The target is a DUF2383 domain-containing protein from Fulvivirga.

Target sequence: MNNKKTKIKQLIKKLKMAEEIYKRASIKVHDRPMTEYFAALANKKNGFIDTLVANSQLGQENVSIGVKDRFRVEMEKIGIEVNSILIRLNEFELMDFCIKREEELVSMYQNVLNEYDDQDFVEKMILDQLVYSKDILIRLNEKKDTYEYKY

Starting nanobody, numbered sequentially along its chain: QVQLVESGGGLVQAGGSLRLSCAASRRLFLGYDMAWFRQAPGKEREFVAKIESGDGSTTYGDSVKGRFTISRDNAEYLVYLQMDSLKPEDTAVYYCAAGNDFYGINSAEEFDYWGQGTQVTVSS

Co-folded model of the target and the binder:
């Protein structure tokens, strides 16, 4: 039980990091299709966080205003940390950074799944998000190949 | 709750064909890359073929390229290995595996889940 909550919290932190990375990436790149793609990824990751918070035991723990404020502050700190890292990367380094972080997310999703049975509703949500994350990796690697050739 | 079960092995004459099947749990089929490895007596496990869960991209070992085809049935969570133009050198226990091979190393160490294997014997 507590392992599930701990792993879900770690997953949500990684998802928030991914959301912030894609937000910053959408601002940093000069190519309009890439700007739109990264913005869409950021929105998707935000939706994934909301889904997990609403449907996991972590959401049940955040019933008081004080608890919600602490959670919000923690998420804001992740955004600041991400910005401090990304401000010094060029567009090519940014692509590699995005890919590496998404690979870590895939591994994190798989690790979290080990805490759930196949009949669990939360397991289905995590597996659906994992499948989406693997699709992101395919798309990013395709786009990275184009970037290397172009730049 | 995680399971990989191979089937379809057997005895076949050189030049013949055989199709192996791997029944995978939903979690492994959807969440991991799927691969076939083989092990002949006294040898290390050899990479045969890999299919990626996302776009279905396939990769083959040099010794089987052009003769073997990996494919999958997404509705039944099955992974197939179609083996054509079989040679005595293809004689081995064939294993279905699931894992993450982000760098395309095609090494057994990248796969965490394994079936029990199915014997393929190719006679001269």
């Amino acid at each position: 039980m507590n392992n599930k909550k701990t792993k879900i919290k770690q997953l949500i932190k990684k998802l928030k990091m991914a959301e912030e990375i894609y937000k910053r990436a959408s601002i940093k790149v000069h190519d309009r299709p890439m700007t739109e793609y990264f913005a869409a990824l950021a929105n998707k990751k935000n939706g994934f966080i909301d889904t997990l918070v609403a449907n996991s035991q972590l959401g049940q723990e955040n019933v008081s205003i004080g608890v919600k404020d602490r959670f919000r502050v923690e998420m804001e700190k992740i955004g600041i940390e991400v910005n401090s890292i990304l401000i010094r990367l060029n567009e090519f380094e940014l692509m590699d950074f995005c890919i590496k972080r998404e690979e870590e997310l895939v591994s994190m999703y798989q690790n979290v799944l080990n805490e759930y049975d196949d009949q669990d509703f939360v397991e289905k949500m995590i597996l659906d998000q994992l499948v989406y994350s693997k699709d992101i990796l395919i798309r990013l690697n395709e786009k990275k190949d184009t970037y290397e050739y172009k730049y | 709750q995680v399971q990989l079960v191979e089937s379809g092995g057997g005895l076949v004459q050189a030049g013949g064909s055989l199709r192996l099947s791997c029944a995978a749990s939903r979690r492994l089929f959807l969440g991991y890359d799927m691969a076939w490895f083989r092990q002949a007596p006294g040898k290390e496990r050899e990479f045969v073929a890999k299919i990626e869960s996302g776009d279905g991209s396939t990769t083959y070992g040099d010794s089987v390229k052009g003769r073997f085809t990996i494919s999958r049935d997404n509705a039944e969570y099955l992974v197939y290995l179609q083996m054509d133009s079989l040679k005595p050198e293809d004689t081995a226990v064939y294993y279905c595996a699931a894992g993450n091979d982000f760098y395309g190393i095609n090494s057994a160490e990248e796969f965490d889940y394994w079936g029990q294997g199915t014997q393929v014997t190719v006679s001269s």

All structures and binding effects described here are computed predictions, not measurements.

What does G31Y/Y32W/Y103R do to the starting binder, our first reference? In CDR1, the G31 backbone hydrogen-bonds to target Q110 and Y32 rests against it, while Y103 in CDR3 grazes target K100 and E103.

Prediction: The modelled interface deteriorates sharply, and the mutant cannot be placed reliably. Larger side chains may crowd target Q110, though no single swap can be blamed. The reference stays.

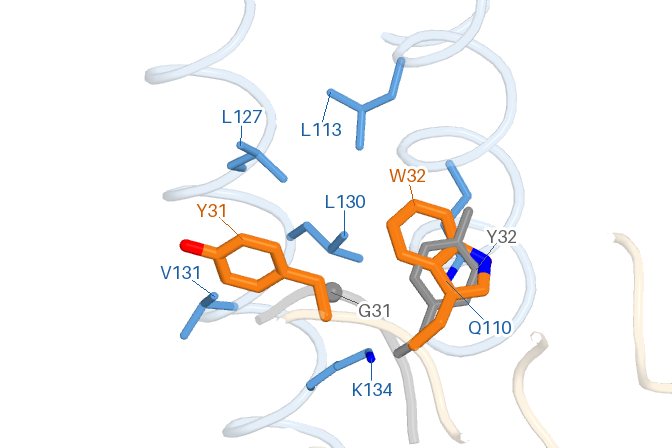
G31Y and Y32W near target Q110, L113 and K134, with old side chains gray, new ones orange and target residues blue. Only one of the repeated predictions is pictured each time, with dashes for its possible hydrogen bonds; the text goes by what most predictions agree on, which may be fewer bonds.

How does R26I/R27N/N100M fare? Both CDR1 arginines form salt bridges with target E123, and R27 also pairs with target D118 and hydrogen-bonds to the backbone of L113 and Y116. Binder N100, in CDR3, hydrogen-bonds to target Q110.

Prediction: The combination is computed to be very unfavorable and is dropped. No dependable pose emerges, plausibly because the swaps remove both charge pairing and hydrogen bonds.

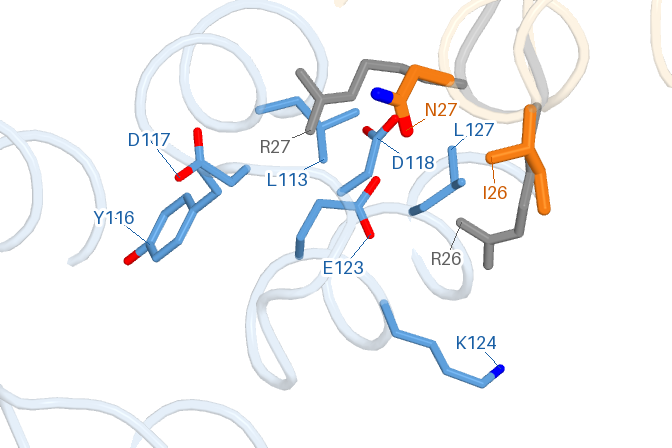
R26I and R27N, laid onto the reference pose, near target Y116, D118 and E123.

What follows from G54F in CDR2, where the glycine only brushes target I138?

Prediction: This swap is predicted to be very harmful, leaving the binder's placement uncertain, and is not kept. The loop may need glycine's flexibility or lack room for a large side chain.

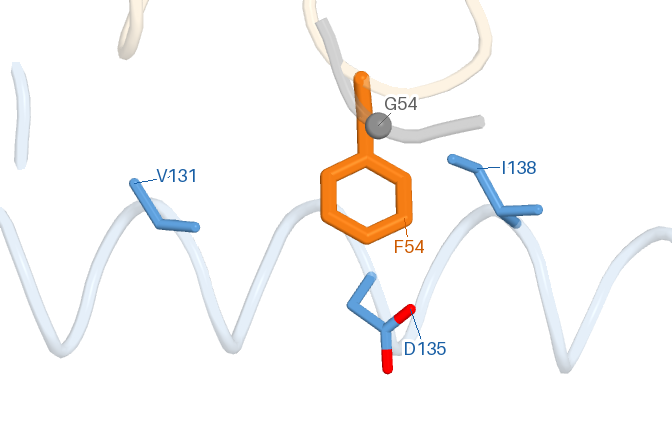
G54F beside target V131, D135 and I138.

Binder D33, in CDR1, forms a salt bridge with target K134. What happens when D33K reverses its charge?

Prediction: The swap is predicted to be harmless, but offers no gain, so the reference stands. K33 finds no lasting partner, and binder R26 and R27 lose their salt bridges to target E123 and D118, respectively. New contacts may compensate: the backbones of binder L30 and G31 hydrogen-bond to target K134, and Y32 meets target L113.

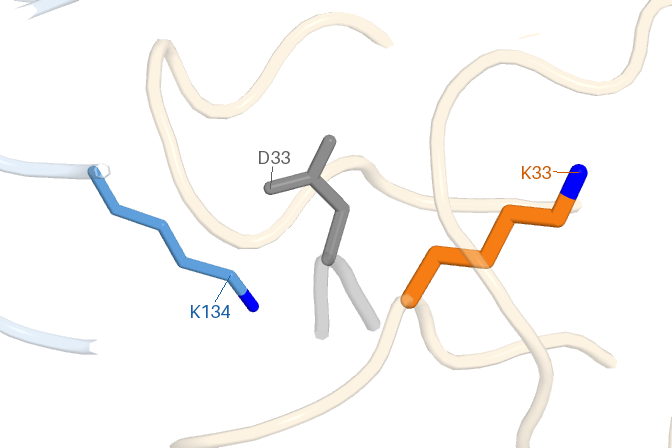
D33K beside target K134.

Does D112Q matter, given that this CDR3 aspartate has no persistent contact with the target?

Prediction: The modelled interface improves, and the mutant becomes the reference. Q112 also stays clear of the target, and binder R26 loses its contact with target L127, so the contacts do not explain the gain.

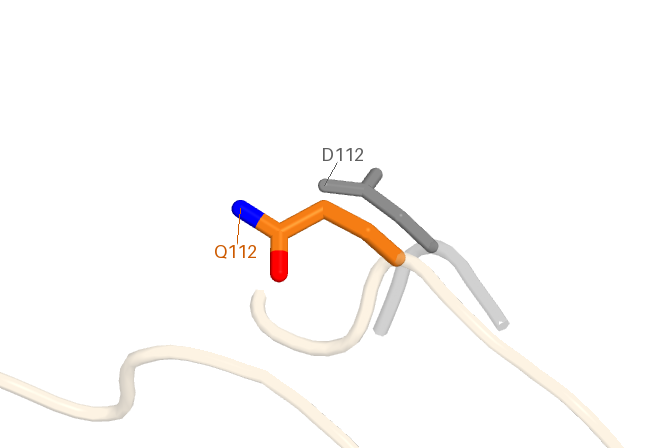
D112Q, with no target residue close enough to be drawn.

Binder L30, in CDR1, lies against target L127. What does L30R make of this hydrophobic contact?

Prediction: The swap is computed to be strongly unfavorable, and the reference keeps its leucine. With no trustworthy pose for the mutant, the cause is unclear.

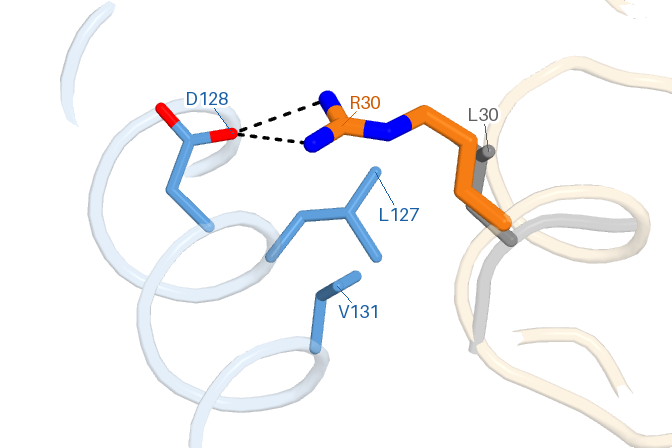
L30R near target L127, D128 and V131.

And what of L30R/E52K/F111Y? Besides the leucine on target L127, this changes E52 in CDR2, which skims target I138, and F111 in CDR3, which has no regular target partner.

Prediction: Together the swaps are predicted to be helpful, and all enter the reference. R30 lies along target L127 and V131 and forms a salt bridge with D128, using both its hydrocarbon stem and its charged tip. K52 still only skims target I138, and Y111 makes no lasting contact. Since L30R alone fares badly, its effect appears to depend on one or both companions, in a way the contacts do not reveal.

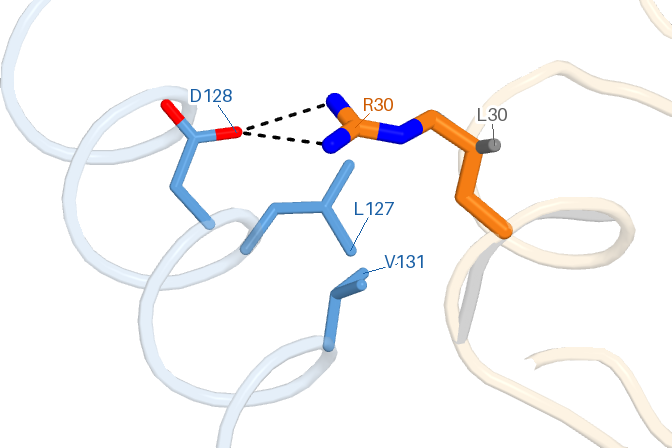
L30R in the combined mutant, with target L127, D128 and V131.

What comes of Y103E, which replaces a CDR3 tyrosine lightly touching target K100?

Prediction: The change is computed to be favorable and is carried forward. The new glutamate holds no stable contact in this model. Attraction toward the positive target K100 is a possible reason, but only an inference.

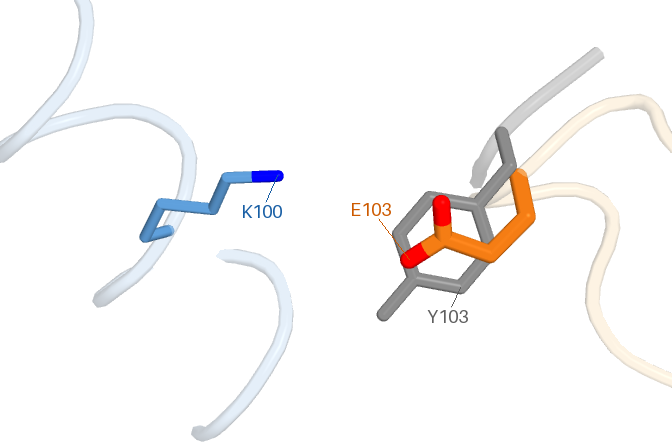
Y103E near target K100.

How does the binder respond to F29Y/S53T/I105T? S53 in CDR2 just reaches target K134, while F29 in CDR1 and I105 in CDR3 have no consistent target contact.

Prediction: The modelled interface improves, giving a new reference. None of the new side chains engages the target steadily, but binder K52 now settles against target I138. Binder E103 sits near the like-charged target E103 and, in this reference, pairs with target K100. The swaps may act indirectly through loop shape, and their contributions cannot be separated.

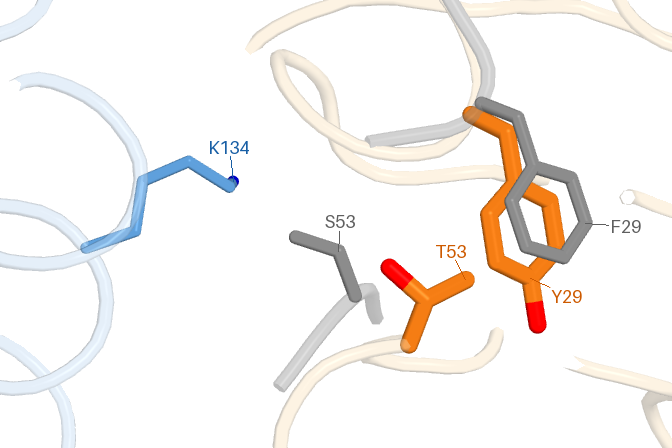
S53T and F29Y, shown with target K134.

What if N100G removes the CDR3 side chain at the position that hydrogen-bonds to target Q110?

Prediction: The removal is predicted to be very harmful, and N100 stays. The mutant has no well-defined pose, suggesting that the asparagine helps position CDR3 on the target.

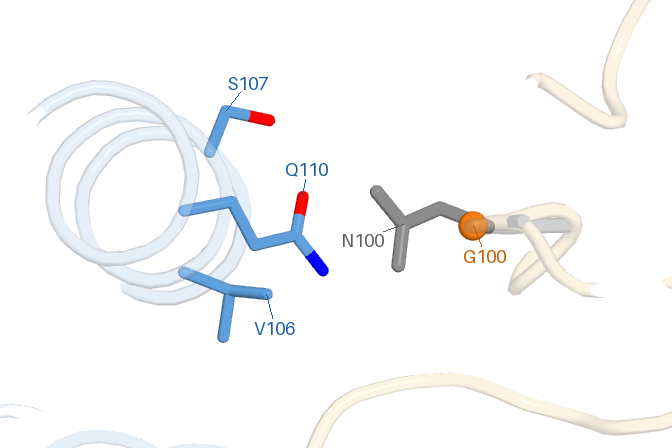
N100G, laid onto the reference pose, near target V106, S107 and Q110.

Where does R27E/G54K/E103N lead? Binder R27 hydrogen-bonds to the target backbone at L113 and Y116 and pairs with target E123. Binder G54 grazes target D135, and binder E103 pairs with target K100.

Prediction: The modelled interface deteriorates badly, with no reliable placement, and the mutant is set aside. A glutamate facing target D118 and E123 would probably be repelled, although the other swaps may share the blame.

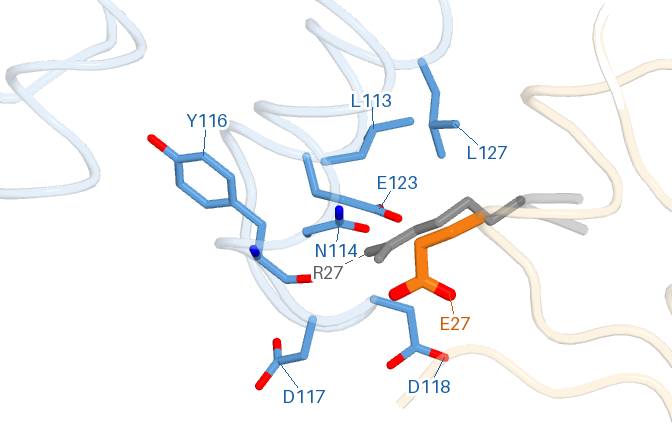
R27E near target L113, Y116, D118 and E123.

What does R27W do alone, putting an aromatic ring where arginine engages target L113, Y116 and E123?

Prediction: It is computed to be highly unfavorable, so the reference holds. W27 still touches target L113, but the backbone hydrogen bonds and salt bridge vanish. Binder R26 and K52 also lose their packing against target L127 and I138, respectively. Bulk seems a poor substitute for arginine's charge and hydrogen-bond donors.

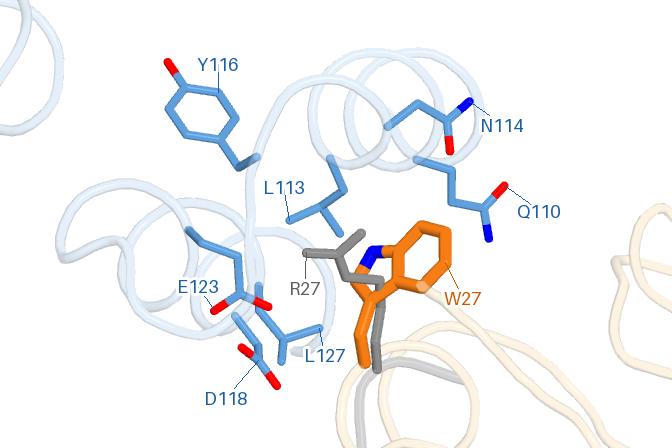
R27W among target L113, Y116 and E123.

How about R27S/Y32F/F102Y? Along with that same arginine, it alters binder Y32, which leans on target Q110, and F102 in CDR3, which nestles against target E103, V106 and L137.

Prediction: This set is predicted to be very harmful and is discarded. S27 makes only glancing contact with target E123 and L127, whereas F32 and Y102 keep their predecessors' partners. Binder Y113 gains a hydrogen bond to target N114, and binder K52 slips off target I138. Losing R27 is the likeliest cause, though this mutant does not isolate it.

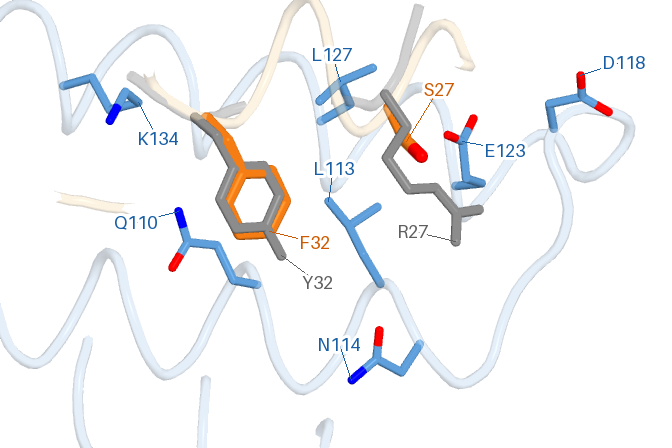
R27S and Y32F near target Q110, L113, E123 and L127.

What is the effect of F102L, which trades the ring against target E103, V106 and L137 for a smaller, branched hydrophobic group?

Prediction: The modelled interface deteriorates greatly, and F102 is retained. Of those partners, L102 reaches only target E103, and binder K52 loses its hold on target I138. Leucine probably lacks the reach and flat surface to cover this patch.

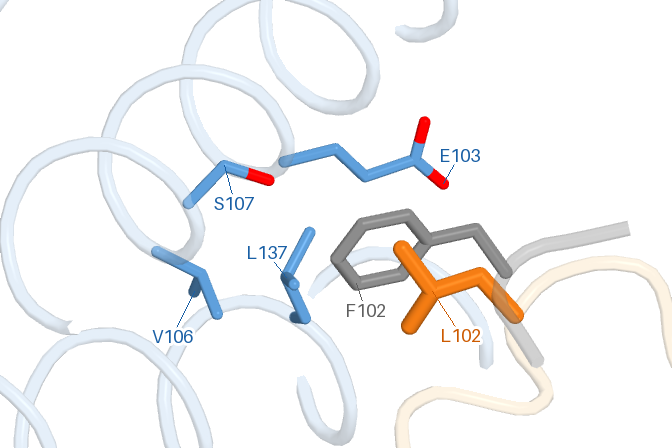
F102L with target E103, V106 and L137.

And if F102A cuts the same ring, with the same partners, back to a methyl group?

Prediction: This too is computed to be strongly unfavorable and is not adopted. A102 touches target E103 but neither V106 nor L137. Both smaller residues give up the same nonpolar contacts, which supports the idea that the ring matters for covering them.

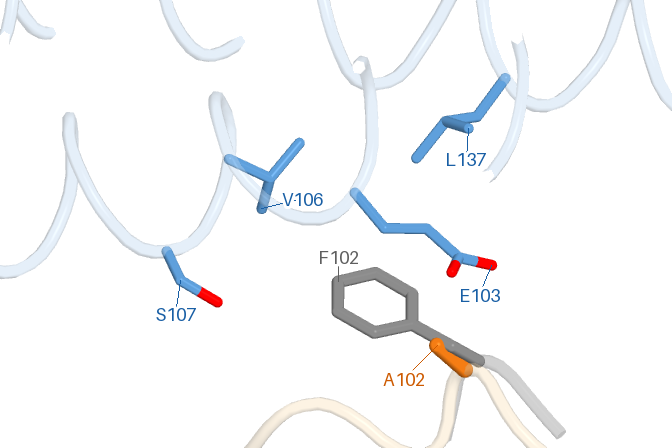
F102A with target E103, V106 and L137.

What happens with R30L/K52E/E103G, which restores two starting residues and strips a CDR3 side chain? Binder R30 contacts target L127, V131 and D128, binder K52 rests on target I138, and binder E103 lies near both target K100 and target E103.

Prediction: The mutant is computed to be about neutral, and the reference is unchanged. L30 keeps contact with target L127, E52 rests on target I138, and G103 has no firm partner. The salt bridges to target D128 and K100 thus seem dispensable here, perhaps partly because repulsion from target E103 disappears too.

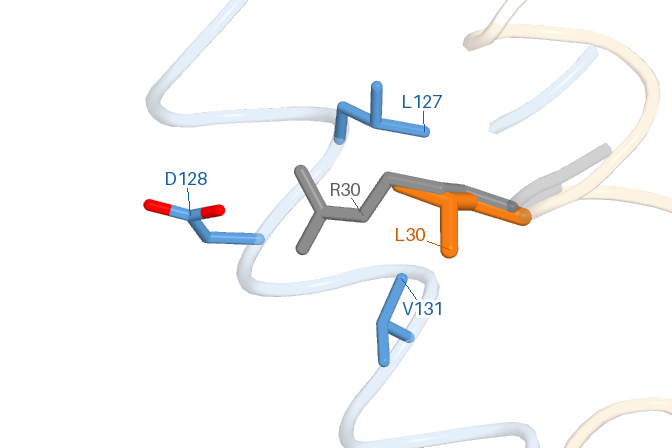
R30L near target L127, D128 and V131.

What does N100Y bring, placing a large ring where the binder's asparagine hydrogen-bonds to target Q110?

Prediction: The swap is predicted to be very harmful and is rejected. Y100 lies against target V106 and K134, and the backbones of binder R30 and Y32 gain hydrogen bonds to that lysine. However, the position's bond to target Q110 is gone, and binder D33, F102 and R26 lose contacts with target K134, L137 and L127, respectively. With glycine also faring poorly, a compact polar side chain appears to suit this site.

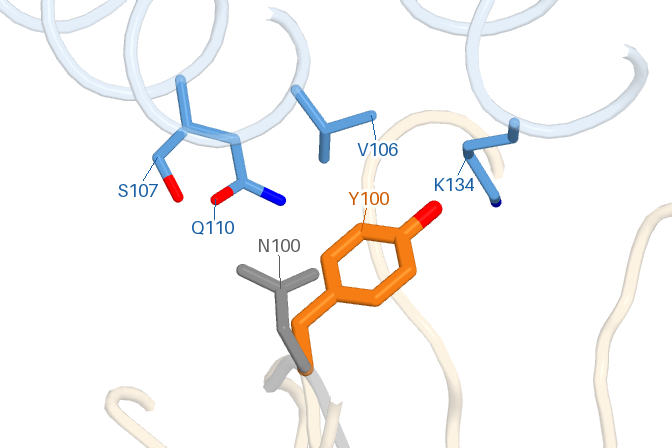
N100Y among target V106, S107, Q110 and K134.

The best design overall carries F29Y/L30R/E52K/S53T/Y103E/I105T/F111Y/D112Q. It is predicted to be far better than the starting nanobody, and its interface is modelled with confidence.

Final sequence: QVQLVESGGGLVQAGGSLRLSCAASRRLYRGYDMAWFRQAPGKEREFVAKIKTGDGSTTYGDSVKGRFTISRDNAEYLVYLQMDSLKPEDTAVYYCAAGNDFEGTNSAEEYQYWGQGTQVTVSS

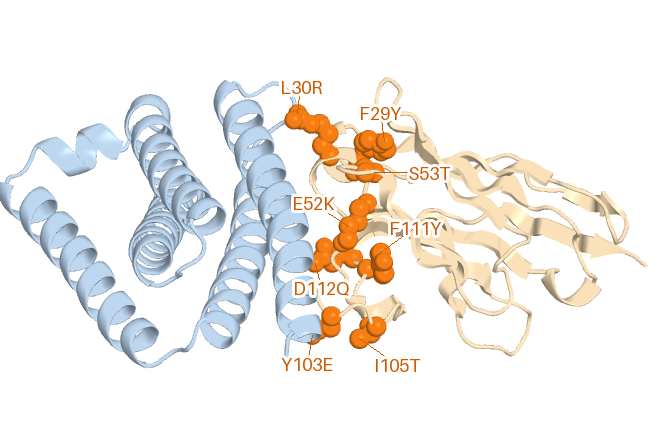
The whole final complex, with the target pale blue, the binder pale orange and side chains that differ from the start as orange spheres.

Against this target, the predictions favor a binder anchored by R27, N100 and F102. Position 27 calls for arginine, which pairs with target E123 and donates hydrogen bonds to the backbone of L113 and Y116. Position 100 calls for a small polar side chain that bonds to target Q110, and position 102 for an aromatic ring reaching target V106 and L137. Around them, binder R26 also pairs with target E123, while binder G31 and Y32 meet target Q110, although these residues are changed only in combinations.

Other charge pairs, at binder positions 30, 33 and 103, look more negotiable, and R30 is favored only alongside other swaps. Several predicted gains come from swaps with no steady target contact, so loop positions outside the interface deserve attention too. The predictions argue against replacing R27, shrinking F102, putting glycine or a bulky residue at position 100, and adding a large side chain at position 54.